Reshaping a minibinder against PrpD

The target was PrpD, a 2-methylcitrate dehydratase from Acetobacteraceae, in a sequence that may cover just one domain. The site was a stretch of helices and loops near its C-terminal end.

Target sequence: MTSIHTALDSLRGIMSQHGLRHADIASVEVGCGHMTHVHTAWPYRPEGITSAQMNLFFGLGLIATGGSVGAGDFTEARLRDPLILDFIRRVSAHEDAELEAMGPEYRHACRMVVTTRDGRRLPHEELRRRGSPENPVTFAELEAKFRANLAGLLSEGEMRTVVDAVGDFETLRDVGPVVAVLSKPRPHAPSRRDAA

Starting minibinder, 79 residues long: GDRDDDKRRRLRELMKAFLLNFLAEIVLNPDDPKTAEEKIEEAFERMRKAAGKDDPDDEDDEEIRRFMRFLRRLLRALQ

A model of the two together, with the target as the first chain:
């Protein structure tokens, strides 16, 4: 659900930047716009996969305990995972009047404060949807997404060939290895964009 | 960093982002009716807008030209 992605990315970023695991976090406070709050910030109940996919708290629990949110993360066992449920109890969300006043182009804006068990308060504010020109994704994040999307279609060596060529495109003299990877026939993958 | 150095760094990161997505799309969508050249032209316009839309500096133009030469080289080799 697009409206919670900013909060998910914020928590992932804070945890990565500060080297945090879920056990290091005492609380998470989320400020968001009215529509995000109404549609996603209701108390979590393990009532079904579709409900969990739309819930802000469960999404944050998945990020904190597993680092990602993908199709395979929504199983009946995970809906009731004690680590996820424990993390959810540490999350609060509220409608942020300043974010709401910024208007519909900022409907995905998110403020977050992570408080660590050792007493640090780690604020974060994301006003633009990640991936936009104003908030570009890092190369490391793009590489991780590339590898996840093409797992099973490209070998590790083929993925490395492409990633290295993109990283060094300004000085790359021979495109032959990249062309060989891109030109290879693939007998199976559907032409869908359903890898997350 | 200098303001110009930051601008060049951001442009290069946008170019790398486009390249990874573009190459992934080639692998994932072999039947896409839009040609690689059409996708490159669309991305070129988007990058110029992100880099300062009215008129790019000479440095931005040259960086974009190097990028476009690389993409055209790649496109022709894929034919």
């Amino acid at each position: 659900m697009t409206s919670i992605h900013t909060a998910l990315d914020s928590l992932r970023g804070i945890m990565s930047q500060h080297g945090l695991r879920h056990a290091d976090i005492a609380s998470v406070e989320v400020g968001c716009g009215h529509m995000t709050h109404v549609h996603t910030a209701w108390p979590y109940r393990p009532e079904g996969i579709t409900s969990a996919q739309m819930n802000l708290f469960f999404g944050l629990g998945l990020i904190a305990t597993g680092g990602s949110v993908g199709a395979g993360d929504f199983t009946e066992a995970r809906l009731r995972d004690p680590l996820i449920l424990d993390f959810i109890r540490r999350v609060s969300a509220h409608e942020d009047a300043e974010l709401e006043a910024m208007g519909p182009e900022y409907r995905h804006a998110c403020r977050m404060v992570v408080t660590t068990r050792d007493g640090r308060r780690l604020p974060h504010e994301e006003l633009r949807r990640r991936g936009s020109p104003e908030n570009p994704v890092t190369f490391a994040e793009l590489e991780a997404k590339f590898r996840a999307n093409l797992a099973g279609l490209l070998s590790e060596g083929e993925m490395r060939t492409v990633v290295d060529a993109v990283g060094d495109f300004e000085t790359l003299r021979d495109v032959g290895p990249v062309v060989a990877v891109l030109s290879k026939p693939r007998p199976h993958a559907p032409s869908r964009r359903d890898a997350a | 960093g200098d303001r110009d150095d930051d601008k060049r760094r951001r442009l290069r990161e946008l170019m790398k982002a486009f390249l990874l997505n573009f190459l992934a799309e080639i692998v994932l969508n072999p039947d896409d009716p839009k040609t690689a050249e059409e996708k490159i032209e669309e991305a070129f316009e988007r990058m110029r807008k992100a880099a300062g839309k009215d008129d790019p500096d000479d440095e931005d133009d040259e960086e974009i030209r190097r990028f476009m030469r690389f993409l055209r080289r790649l496109l022709r080799a894929l034919q």

Nothing here was measured at the bench: structures and outcomes alike were computed. A script chose the replacements, applying each set to the running best, which changed only when a design beat it. Below, residues numbered up to 79 are the binder's, and those above 100 are the target's.

The first design made R73I in the binder's third helix, where Arg73 touched Val175 and hydrogen-bonded to the backbone of Leu172. Predicted affinity went down. Isoleucine found no lasting contact, and losing the hydrogen bond probably mattered.

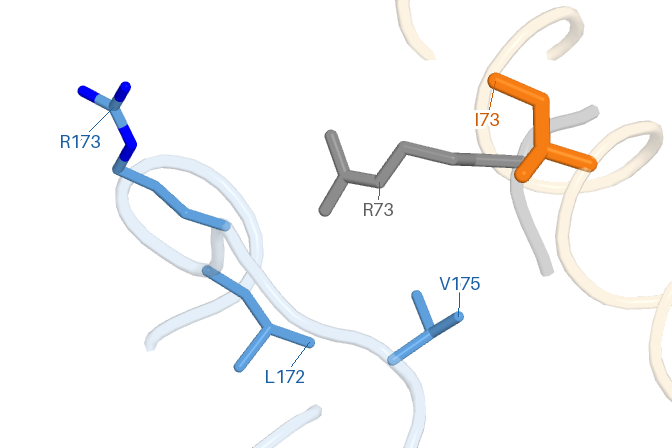
R73I beside Leu172, Arg173 and Val175, with the old side chain gray, the new one orange and target residues blue. The close-ups each come from a single predicted structure, whose polar contacts are dashed; the description keeps to bonds found in a majority of the models.

Next came R12Q/L23Q/A77K. On the first helix, Arg12 lay against Glu170 and Leu23 against Val162 and Leu182; on the third, Ala77 met Val179. Introducing the trio was predicted to lower binding sharply. The binder could not be placed reliably. Polar groups facing greasy surfaces were a plausible cause, though no single replacement could be blamed.

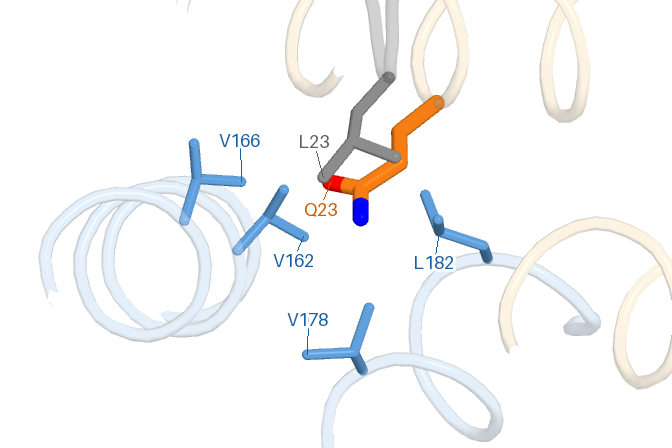
L23Q with Val162, Val166, Val178 and Leu182.

K16Q changed a first-helix lysine resting on Phe139, Val166, Gly167 and Phe169. On this prediction, binding would be little different. The binder shifted, and Gln16 hydrogen-bonded to the backbones of Val166 and Gly167, perhaps making up for the lysine.

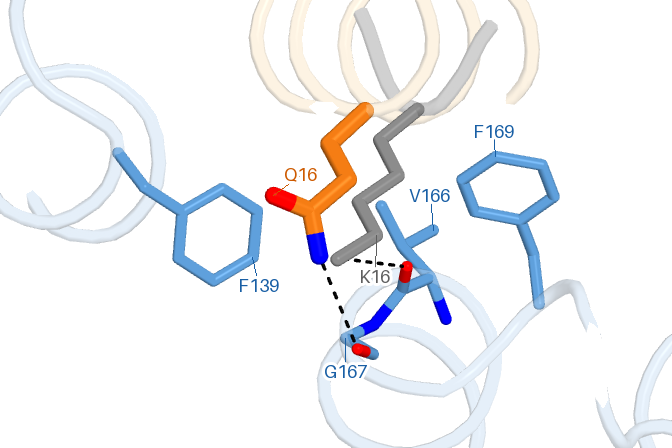
K16Q with Phe139, Val166, Gly167 and Phe169.

L20F/L28Q/R66A followed. On the first helix, Leu20 sat among Phe139, Leu142, Phe146 and Val166, and Leu28 touched Leu150; Arg66 had no regular partner. The modelled binder held on more tightly, and this became the running best. Phe20 additionally reached Glu143 and Val163, Gln28 added a hydrogen bond to the backbone of Asn149, and Ala66 met Glu170. The ring may have filled its hydrophobic pocket better, but the credit belonged to the set.

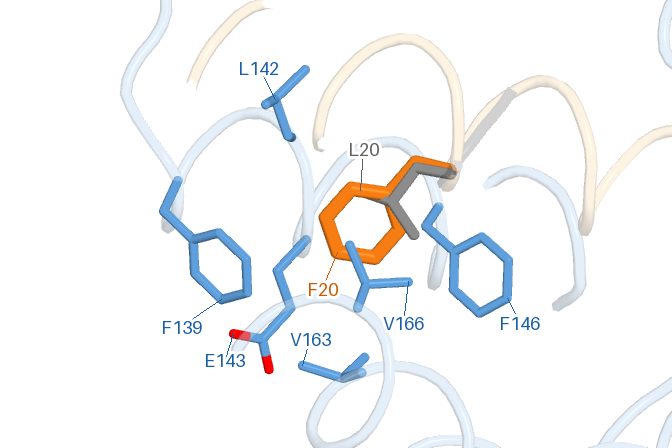
L20F among Phe139, Leu142, Glu143, Phe146, Val163 and Val166, with the old binder overlaid on the new pose.

F67A removed a third-helix ring that leaned on Phe169. Predicted recognition of the target was better, and the replacement was kept. Ala67 still touched Phe169, now joined by Arg12 and Ala66, while Phe70 reached Ala165. The smaller side chain probably let its neighbours close around the target's ring.

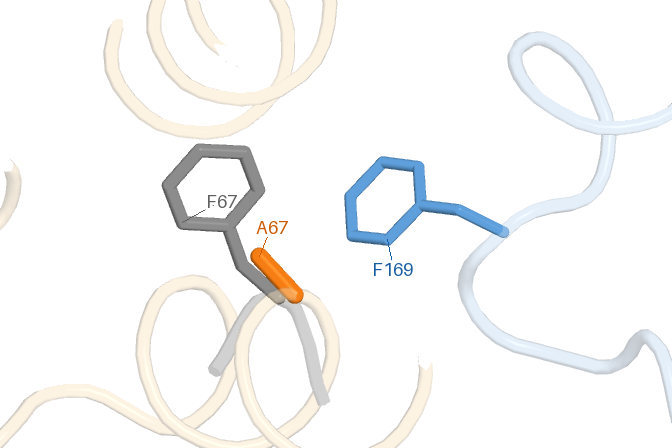
F67A beside Phe169.

In E13L/D31F/F70Y, the outgoing residues were Glu13, which grazed Leu142, the loop residue Asp31, which touched Pro190, and Phe70, which lay against Ala165, Phe169, Leu172 and Val175. Predicted affinity stayed about the same, so none was kept. In a shifted pose, Leu13 met Thr138, Phe139 and Leu142, Phe31 had no stable partner, and Tyr70 retained only Val175. Gains and losses may have cancelled.

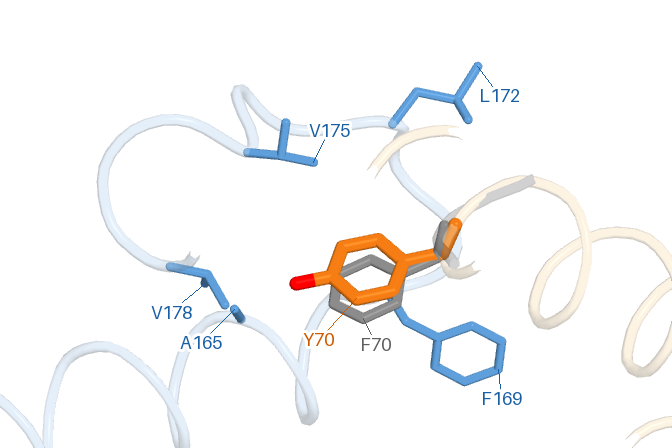
F70Y with Ala165, Phe169, Leu172, Val175 and Val178.

L19Y replaced a first-helix leucine nestled against Val166 and Phe169. It was predicted to lower binding greatly. Tyrosine touched the same residues, but the binder moved and Ala66 lost Phe169 and Glu170, suggesting too little room for the ring and its hydroxyl.

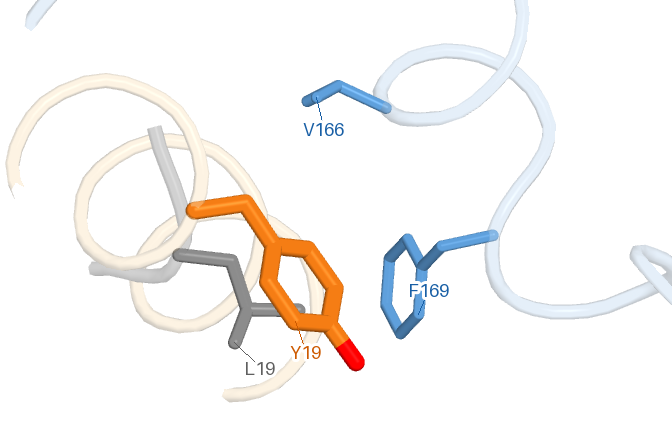
L19Y with Val166 and Phe169, the old binder overlaid on the new pose.

E13L then came alone, replacing the first-helix glutamate at the edge of Leu142. Computed binding was stronger, making this the running best. Leu13 covered Phe139 and Leu142, while Lys16 and Arg73 gained hydrogen bonds to the backbones of Gly167 and Arg173, respectively. Leucine likely suited this oily patch better than a charge did, and its earlier companions had apparently masked the benefit.

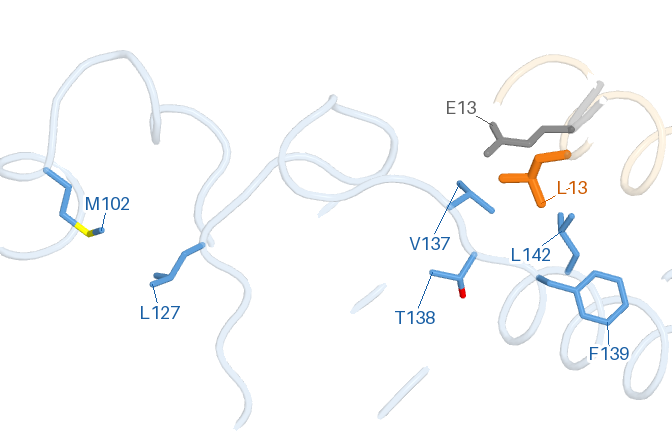
E13L near Val137, Thr138, Phe139 and Leu142.

M15L/L23V/D54L altered Met15, which touched Phe169, Leu23, by now only brushing Val162, Val166 and Leu182, and Asp54, a loop residue without a settled contact. The modelled binder held on more loosely than the running best. Leu15 kept Phe169, Val23 met Phe146, Val162 and Leu182, and Leu54 stayed unengaged. The binder shifted, however, and Ala24 lost Phe146 and Leu150, possibly outweighing the new contacts.

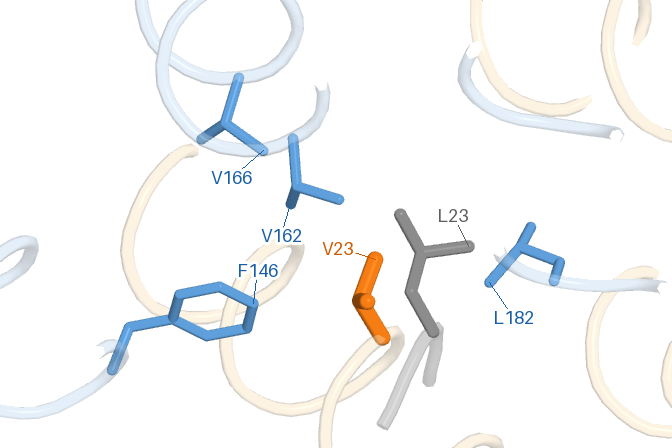
L23V with Phe146, Val162, Val166 and Leu182.

K16Q/T35S/D61E changed two loop residues with no regular target partners, along with Lys16, now hydrogen-bonded to Gly167. Predicted recognition was poorer. Gln16 bonded to the backbone of Val166 instead, and the loop positions remained free. Phe70 lost Val175 and Arg73 lost its bond to Arg173, but the contacts did not reveal which replacement was responsible.

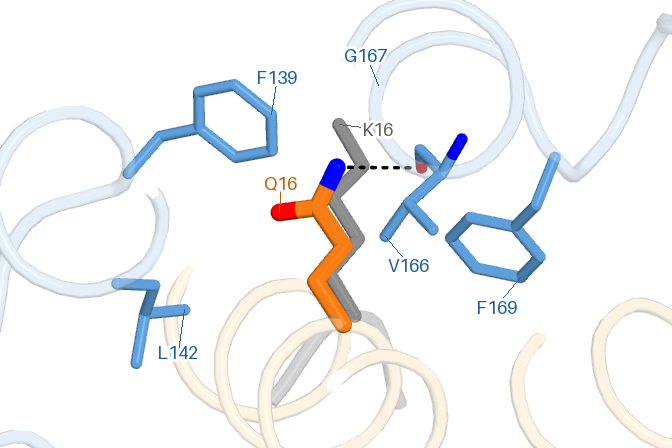
K16Q with Phe139, Leu142, Val166, Gly167 and Phe169.

L23K/E63R/L78F involved the lightly engaged Leu23 and two third-helix residues: Glu63, near the similarly charged Glu170, and Leu78, against Val179, Leu182 and Ser183. Predicted affinity fell steeply, and no dependable arrangement emerged. A lysine facing hydrophobic residues or crowding by Phe78 could have contributed.

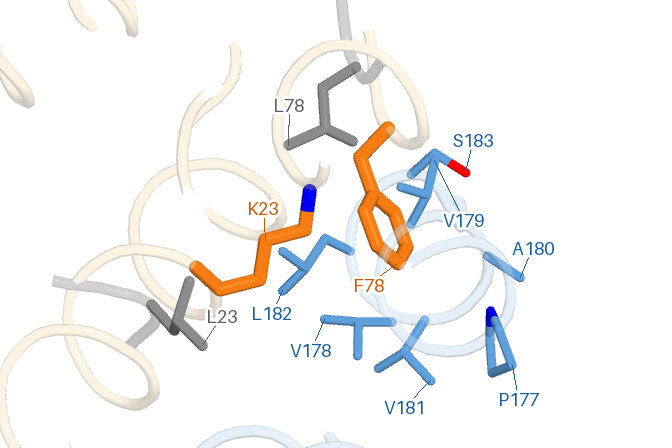
L78F and L23K overlaid on the earlier pose, near Val178, Val179, Leu182 and Ser183.

L19M/F70H/A77L replaced the leucine on Val166 and Phe169, the ring spanning Ala165, Phe169, Leu172 and Val175, and the alanine on Val179. Introducing these was expected to lower binding substantially. The binder moved, Met19 kept only Val166, and neither His70 nor Leu77 held a contact. Much of the third helix's hydrophobic grip seemed to have gone.

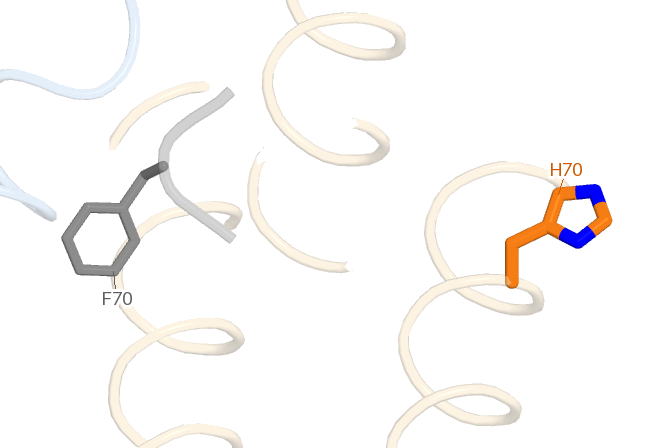
F70H with the old binder overlaid on the new pose and no target residue near enough to draw.

E63Q neutralized the glutamate near Glu170. On this prediction, binding would be far weaker. Gln63 only skimmed Phe169 and Glu170, while contacts elsewhere were both gained and lost. Removing a repulsion between like charges would ordinarily help, and the contacts offered no clear explanation for so large a drop.

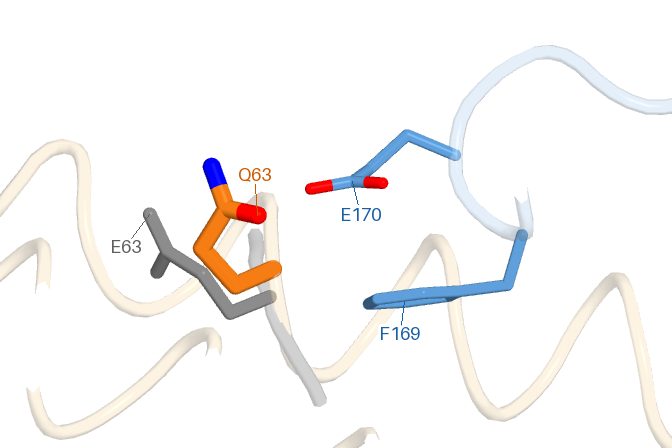
E63Q with Phe169 and Glu170, the old binder overlaid on the new pose.

K16Q returned by itself, replacing the lysine that lay across Phe139, Val166 and Phe169 and bonded to Gly167. The modelled binder held on about as tightly as the running best, so lysine stayed. Gln16 bonded to the backbone of Val166 and Arg12 took over Gly167, apparently an even trade.

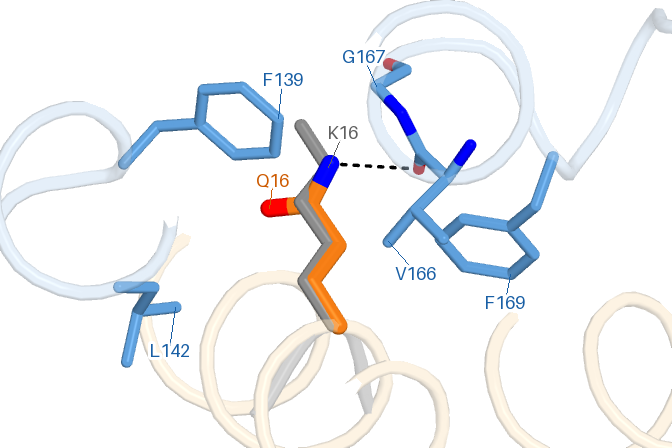
K16Q near Phe139, Val166, Gly167 and Phe169, the old binder overlaid on the new pose.

F20Q exchanged the ring surrounded by Phe139, Leu142, Glu143, Phe146, Val163 and Val166. Predicted recognition was much poorer, with no trustworthy placement of the binder. A polar amide presumably could neither fill this largely hydrophobic pocket nor repay the cost of shedding its water.

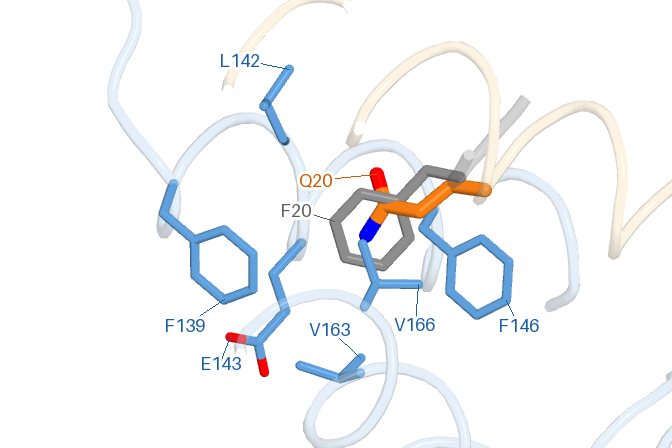
F20Q overlaid on the earlier pose, among Phe139, Leu142, Glu143, Phe146, Val163 and Val166.

L74V shortened a third-helix side chain touching Val178, Val179 and Leu182. Predicted affinity was essentially unchanged, and leucine stayed. Val74 met Val175 instead, while Leu23 and Ile26 settled against Leu182, which may have compensated.

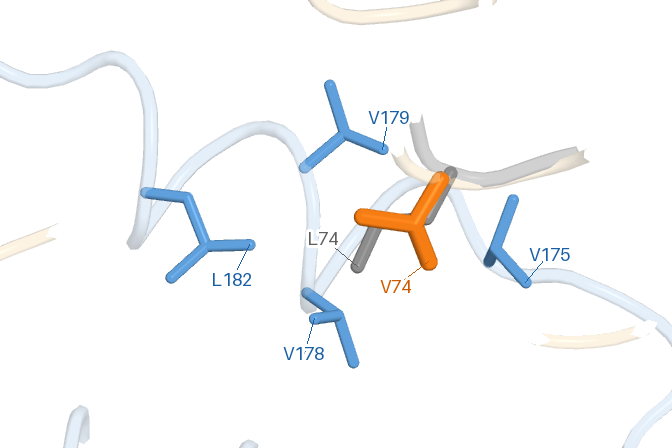
L74V with Val175, Val178, Val179 and Leu182.

M15V/K16Q/F20W changed Met15 on Phe169, Lys16 at Gly167 and Phe20 in its pocket. Together they were predicted to lower binding markedly. Val15 kept Phe169, Gln16 bonded to Val166, and Trp20 touched everything phenylalanine had, so the contacts explained little. Since K16Q alone was neutral, suspicion fell on tryptophan's bulk or valine's short, branched shape, which helices tend to disfavor.

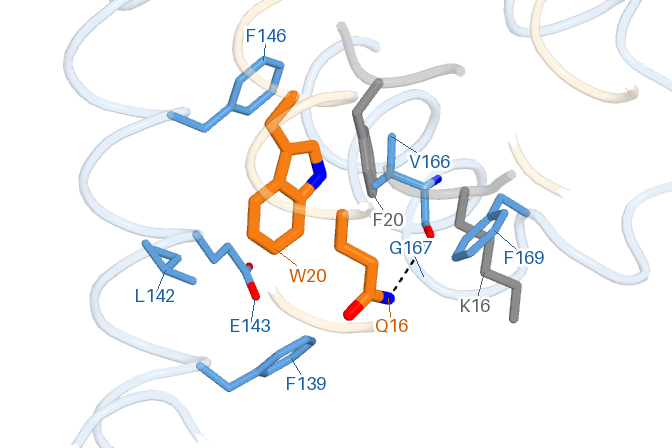
F20W and K16Q near Phe139, Leu142, Phe146, Val166 and Phe169.

The best design overall carried E13L/L20F/L28Q/R66A/F67A. Its predicted binding was far better than the starting design's, and its interface was modelled with confidence.

Final sequence: GDRDDDKRRRLRLLMKAFLFNFLAEIVQNPDDPKTAEEKIEEAFERMRKAAGKDDPDDEDDEEIRAAMRFLRRLLRALQ

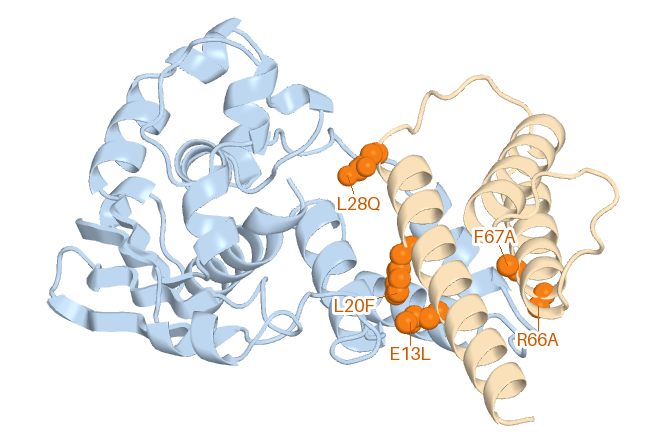
The final complex, with the target pale blue, the binder pale orange and side chains that differ from the start as orange spheres.

For this target, the predictions favored two helices presenting well-fitted hydrophobic side chains. On the first, that meant leucine at 13 over Phe139 and Leu142, phenylalanine at 20 in the pocket beside Phe146, and leucine at 19 against Val166 and Phe169, with Ala24, Val27 and Gln28 around Leu150. The target's Phe169 was best surrounded by Met15, Phe70 and small residues, notably alanine at 67. Ala77 and Leu78 covered Val179, and position 74 accepted leucine or valine.

Among polar residues, the predictions favored backbone hydrogen bonds from arginine at 73 and lysine or glutamine at 16, and keeping glutamate at 63 despite the nearby like charge. They argued against glutamine at 20 or 63, tyrosine at 19 and isoleucine at 73. Polar residues at 23, histidine at 70, tryptophan at 20 and larger residues at 77 or 78 also looked worth avoiding, though these were tried only alongside other replacements.